The target is a VapC family ribonuclease toxin from a Steroidobacter toxin-antitoxin system, possibly a single domain of it: MKGYLLDVNVLIALAWPNHTEHERVQEWFAKERAKGWATCLVTQLTFIRVSSNATFPYHVSPSVAQRYLSEITSLPDHSFWAEPTYGYAHQAFGRTMPNTSTHLSVTDGYLATLALIHGGRLATLDTQLPRVYDSAVLV

The starting design is a 63-residue minibinder: LKGLTKSDLEIILETYEYTQKQDPNDPVVKRLMRAQKLIAKDQGMDLESFIKEVEKELKRLSQ

The site combines target loops, carrying Trp16 to Asn18 and Tyr58 to Ser61, with a helical surface that includes Arg67, Tyr68, Glu71 and Ile72. The binder's first helix lies mainly against the loops, and its second mainly against the helical surface.

All structures and effects on binding described here come from computation, not from experiment. Each step makes replacements in the reference, meaning the best binder so far.

## Step 1: Position 39

The predicted effect of isoleucine 39 to aspartate on binding, judged against the reference, is a reduction. Ile39, in the second helix, packs against the target's Arg67. Aspartate instead forms a salt bridge with Arg67 and a hydrogen bond to the target's Tyr68, while the binder's Thr15 and Arg31 each lose some packing. The new polar bonds may not repay the cost of stripping water from a charged group.

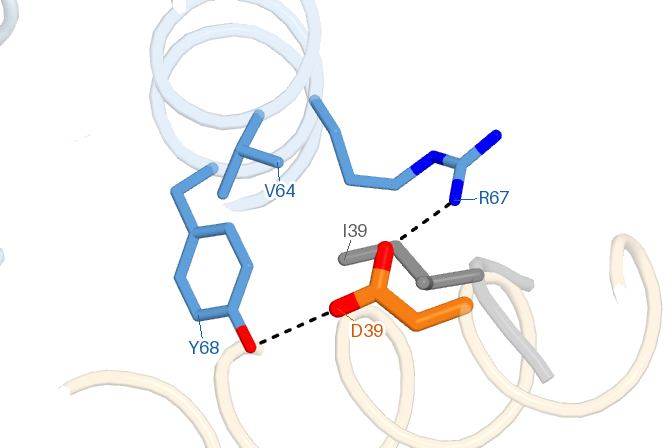
Isoleucine 39 to aspartate near target Val64, Arg67 and Tyr68, with the old side chain gray, the new one orange and target residues blue. Here and below, any dashes link polar atoms that lie close in one sampled model; some don't hold up in repeat predictions, and the text doesn't count them.

## Step 2: Positions 8, 22 and 38

For this binder, aspartate 8 to glutamate, glutamine 22 to tyrosine and leucine 38 to glutamine are together predicted to hinder binding greatly. Glu8 keeps the hydrogen bonds to the target's Ser61, but its packing shifts from Val64 to Val60. Tyr22, in the binder's loop, gains a hydrogen bond to the target's Glu23. Gln38 loses a backbone hydrogen bond to the target's Arg67, and the binder's Arg31 loses its salt bridge with Glu71. No single replacement can be blamed.

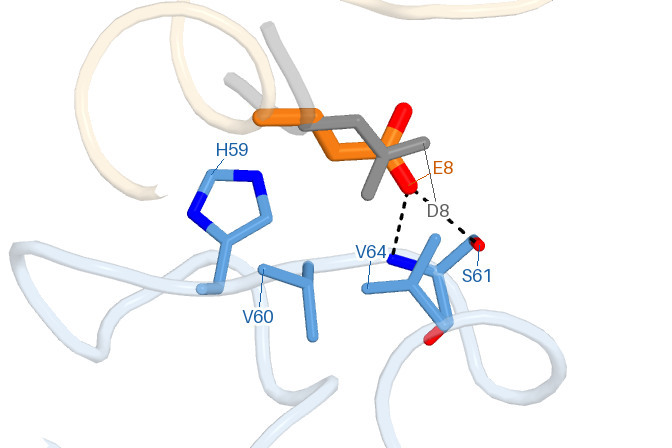
Aspartate 8 to glutamate, with target His59, Val60, Ser61 and Val64.

## Step 3: Positions 8, 32 and 34

With aspartate 8 to arginine, leucine 32 to isoleucine and arginine 34 to histidine, predicted binding seems far weaker than for the reference. The variant cannot be placed reliably, so only the old contacts are known. Asp8 hydrogen-bonds to the target's Ser61, Leu32 packs against its Tyr68 and Ile72, and Arg34 pairs with its Glu71. Reversing a charge, moving a side-chain branch or giving up a salt bridge could each contribute.

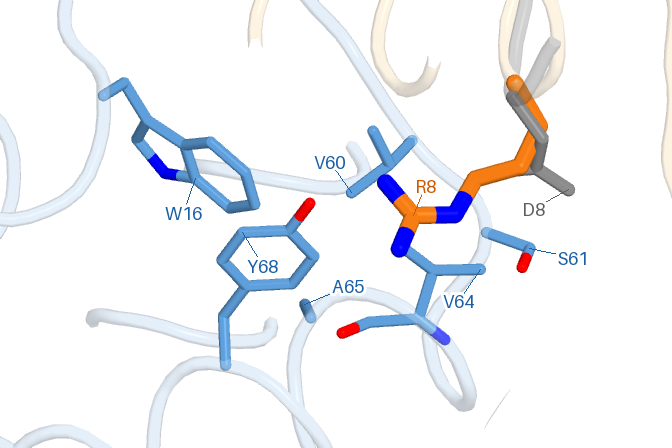
Aspartate 8 to arginine, overlaid on the reference pose, with target Trp16, Val60, Ser61, Val64, Ala65 and Tyr68.

## Step 4: Positions 8, 31 and 42

Here aspartate 8 to glutamate, arginine 31 to alanine and aspartate 42 to leucine sharply lower predicted binding. No dependable model of the complex emerges. The combination removes side chains that form salt bridges, Arg31 with the target's Glu71 and Asp42 with its Arg67, and lengthens the one facing its Ser61. Their separate effects cannot be read from this result.

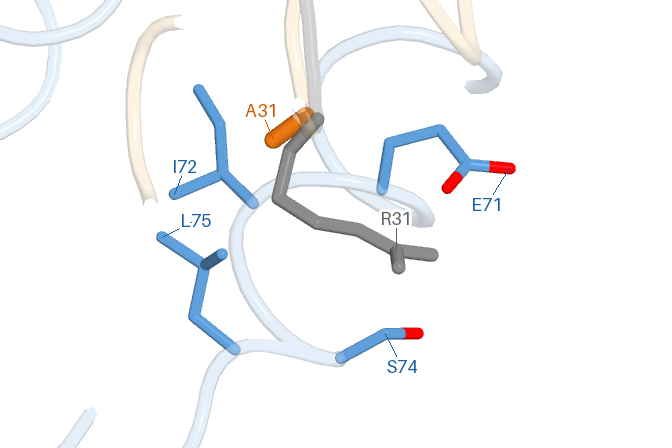
Arginine 31 to alanine, with target Glu71, Ile72, Ser74 and Leu75.

## Step 5: Positions 22, 31 and 39

The computed effect of glutamine 22 to asparagine, arginine 31 to asparagine and isoleucine 39 to threonine is a large reduction in binding. The variant's position on the target is again uncertain. In the reference, Gln22 only grazes the target's Gln26, whereas Arg31 lies against its Ile72 and Leu75, and Ile39 against its Arg67. Short polar side chains may suit those packing positions poorly, though neither is tested alone here.

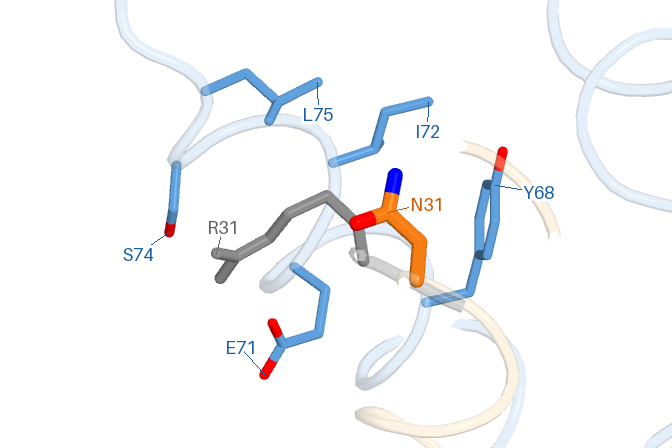
Arginine 31 to asparagine, with target Tyr68, Glu71, Ile72, Ser74 and Leu75.

## Step 6: Position 38

Leucine 38 to phenylalanine is predicted to be binding-neutral. The ring still packs against the target's Arg67 and also reaches Glu71, but the backbone hydrogen bond to Arg67 disappears. Gain and loss may cancel, and the reference keeps its leucine.

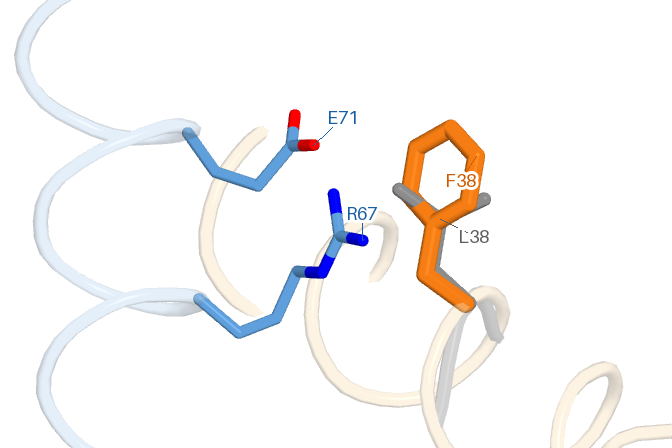
Leucine 38 to phenylalanine, with target Arg67 and Glu71.

## Step 7: Positions 18, 28 and 35

With tyrosine 18 to histidine, valine 28 to phenylalanine and alanine 35 to tryptophan, modelled binding is about level with the reference. His18 keeps the target's Pro17 but loses the packing and hydrogen bond with His22. Phe28 adds the target's Ile72 and Leu75 to its contacts with Leu14 and Phe29. Trp35 spreads from the target's Tyr68 and Glu71 to Trp16, Val64 and Arg67. The extra hydrophobic contact may be offset by the loss at His22 and lost packing elsewhere. None of these replacements is kept.

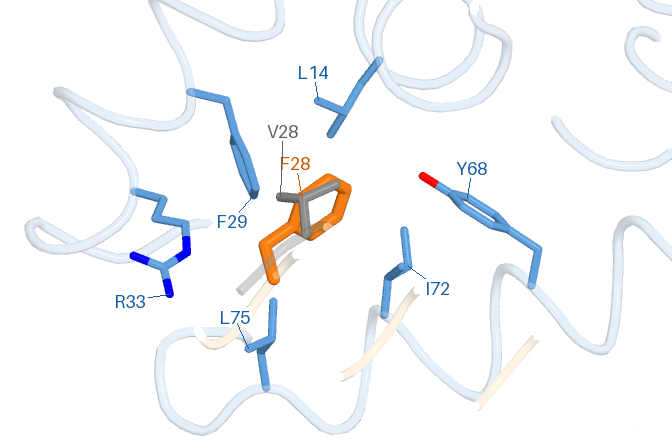
Valine 28 to phenylalanine, with target Leu14, Phe29, Arg33, Tyr68, Ile72 and Leu75.

## Step 8: Position 31

Here arginine 31 to alanine, on its own, raises predicted binding. Alanine gives up the salt bridge with the target's Glu71 and the contact with Ser74, yet still packs against Glu71, Ile72 and Leu75. The binder's Ser7 gains a hydrogen bond to the target's His59, and Leu38 reaches Glu71. A methyl group plausibly suits this partly hydrophobic patch better than a long charged chain, especially as the binder's Arg34 also pairs with Glu71.

This variant becomes the reference. The loss in step 4 therefore probably involves the other replacements made there.

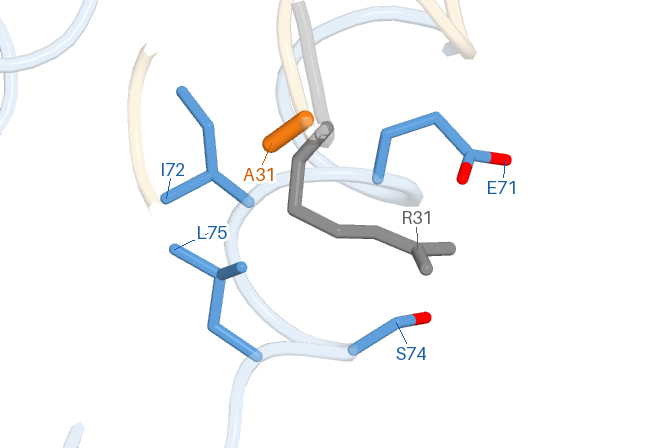
Arginine 31 to alanine as a single replacement, with target Glu71, Ile72, Ser74 and Leu75.

## Step 9: Position 15

The predicted effect of threonine 15 to asparagine on binding is neutral. This first-helix position stays against the target's Pro17, and the amide adds a hydrogen bond to Tyr68. Meanwhile the binder's Ser7 loses a hydrogen bond to His59 and Ile39 loses contact with Tyr68, perhaps balancing the gain. Threonine stays.

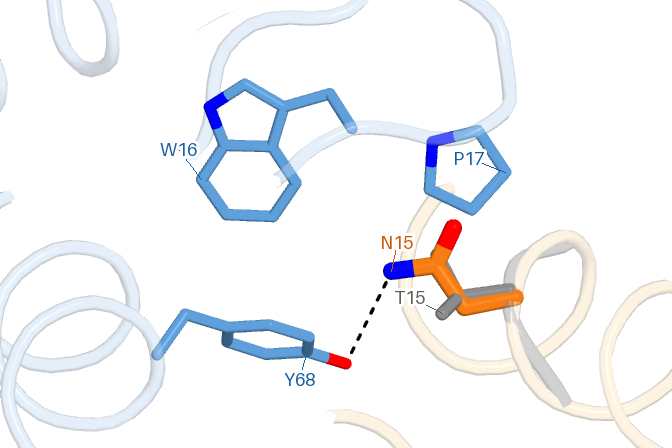
Threonine 15 to asparagine, with target Trp16, Pro17 and Tyr68.

## Step 10: Position 11

For this binder, isoleucine 11 to valine is expected to be binding-neutral. Both side chains pack against the target's Trp16, Tyr58 and Val60, so the smaller branched group appears sufficient for this hydrophobic cluster. The reference is unchanged.

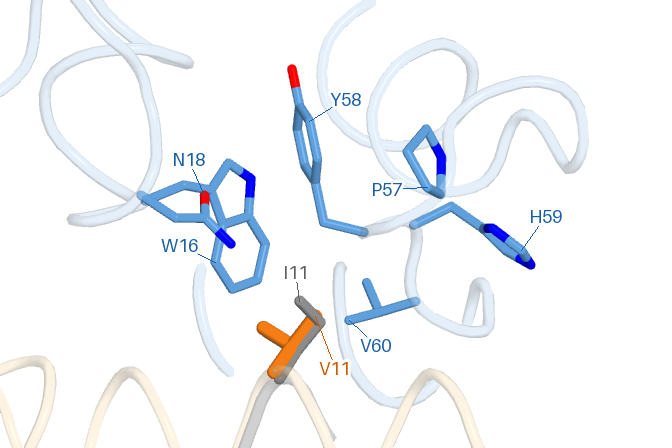
Isoleucine 11 to valine, with target Trp16, Asn18 and Pro57 through Val60.

## Step 11: Positions 8, 14 and 38

Predicted binding with aspartate 8 to serine, glutamate 14 to leucine and leucine 38 to valine seems weaker than for the reference. Ser8 keeps the hydrogen bond to the backbone of the target's Ser61 but loses the one to its side chain. Leu14 touches the target's Asn18 without the hydrogen bond that glutamate makes. Val38 loses the backbone hydrogen bond to the target's Arg67 and the contact with Glu71. These losses plausibly add up, though their shares are unknown.

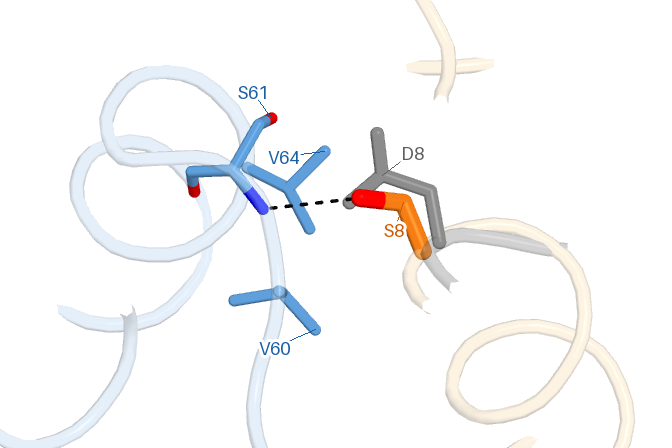
Aspartate 8 to serine, with target Val60, Ser61 and Val64.

## Step 12: Position 26

Here aspartate 26 to proline keeps computed binding steady. This loop residue trades a hydrogen bond with the target's Gln26 for packing against it, suggesting that the bond contributes little. Aspartate is retained.

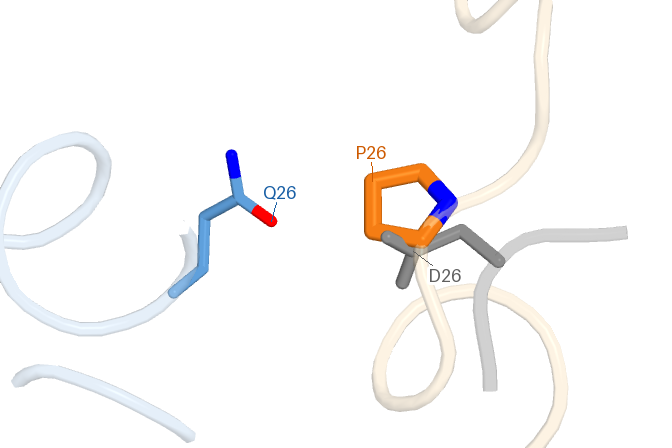
Aspartate 26 to proline, with target Gln26.

## Step 13: Position 35

The predicted effect of alanine 35 to leucine is a large reduction in binding, and the variant has no reliable placement. Ala35 sits against the target's Arg67, Tyr68 and Glu71. Crowding is a tempting explanation, but the larger tryptophan is accommodated in step 7, alongside other replacements. Shape or context may matter more than size, and the contacts do not settle it.

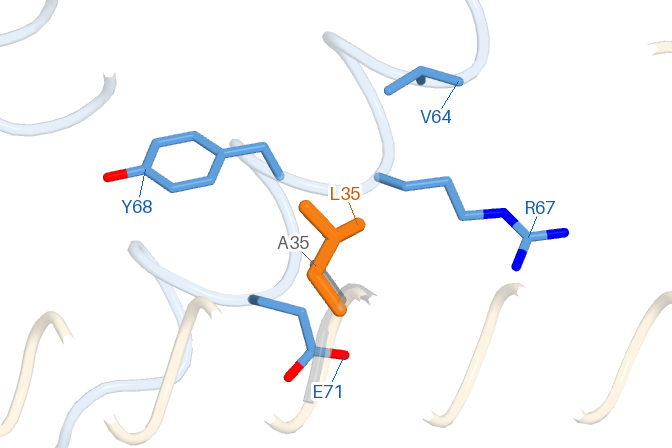
Alanine 35 to leucine, with target Val64, Arg67, Tyr68 and Glu71.

## Step 14: Position 32

Leucine 32 to tyrosine is predicted to hinder binding. Tyrosine keeps leucine's packing against the target's Pro17 and Tyr68 and adds hydrogen bonds to the backbone of Leu14 and Ala15. However, the binder's Val28 loses the target's Leu14, and Leu38 loses Glu71. Fitting the ring and its hydroxyl may disturb the second helix by more than the new bonds repay.

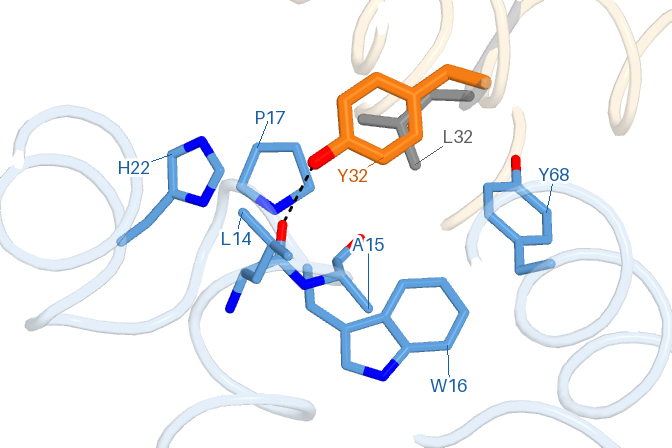
Leucine 32 to tyrosine, with target Leu14 through Pro17, His22 and Tyr68.

## Step 15: Positions 11, 28 and 38

With isoleucine 11 to valine, valine 28 to methionine and leucine 38 to serine, modelled binding seems stronger than for the reference. Val11 keeps the same hydrophobic partners. The longer, flexible Met28 stays on the target's Leu14 and exchanges Phe29 for Ile72. Ser38 keeps the backbone hydrogen bond to the target's Arg67 and adds one through its hydroxyl.

Since Val11 alone is neutral, the gain probably involves Met28, Ser38 or both. All three are carried into the new reference.

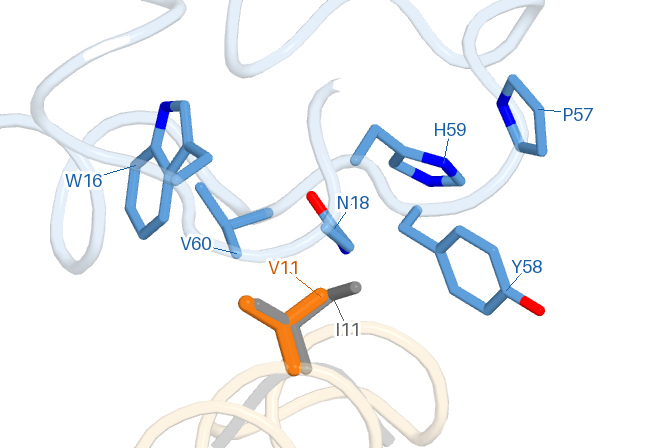
Isoleucine 11 to valine, with target Trp16, Asn18, Pro57, Tyr58, His59 and Val60.

## Step 16: Position 15

In the new reference, threonine 15 to asparagine again keeps predicted binding steady. Asparagine touches the target's Pro17 but loses threonine's packing against Tyr68, this time forming no hydrogen bond to it. Contact with Tyr68 from this position appears to matter little, and threonine stays.

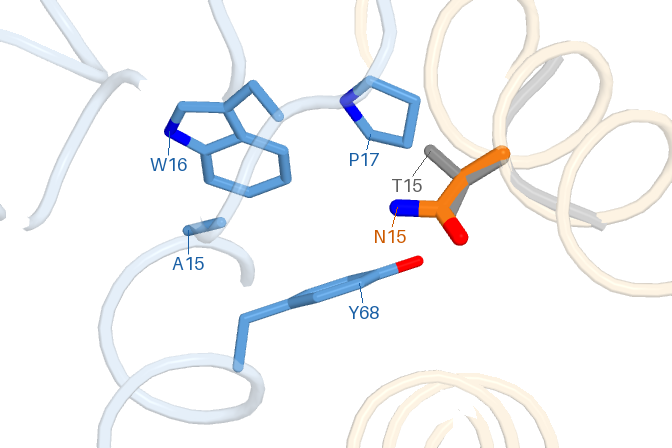
Threonine 15 to asparagine, with target Ala15, Trp16, Pro17 and Tyr68.

## Step 17: Position 34

The computed effect of arginine 34 to glycine on binding is neutral. The salt bridge and hydrogen bond with the target's Glu71 vanish, while the binder's Pro27, Met28 and Ala31 gain packing against the target's Leu75, Phe29 and Glu71, respectively. That packing may compensate, and the replacement is not adopted.

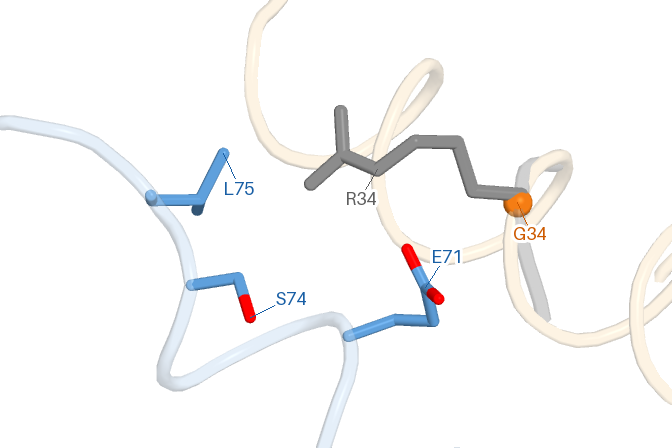
Arginine 34 to glycine, with target Glu71, Ser74 and Leu75.

## What the target wants

The best design, from step 15, carries Val11, Met28, Ala31 and Ser38: LKGLTKSDLEVILETYEYTQKQDPNDPMVKALMRAQKSIAKDQGMDLESFIKEVEKELKRLSQ

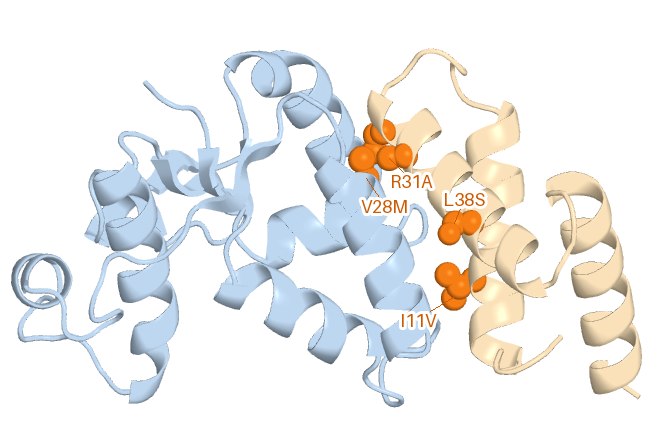
The final complex, with the target pale blue, the binder pale orange and side chains that differ from the start as orange spheres.

This design has a confidently modelled interface and is predicted to bind better than the start. On the first helix, the predictions favor a branched hydrophobic residue at 11 against the target's Trp16, Tyr58 and Val60. Around it, the binder's Ser7, Asp8, Glu14 and Tyr18 hydrogen-bond to the target's His59, Ser61, Asn18 and His22, respectively. Every variant replacing Asp8 fares worse, although each also carries other replacements.

On the second helix, they favor nonpolar side chains facing the target's Leu14, Tyr68, Ile72 and Leu75: methionine at 28, alanine at 31, leucine at 32 and alanine at 35. Of these, only Ala31 gives an improvement on its own. The target's Arg67 is best met by the binder's Ser38, Ile39 and Asp42, which combine hydrogen bonding, packing and opposite charge. Binder positions 15, 26 and 34 tolerate the replacements tried.

The predictions argue against aspartate at 39, tyrosine at 32 and leucine at 35. At this site, an added salt bridge or hydrogen bond is no assurance of better predicted binding, particularly when neighboring packing is lost.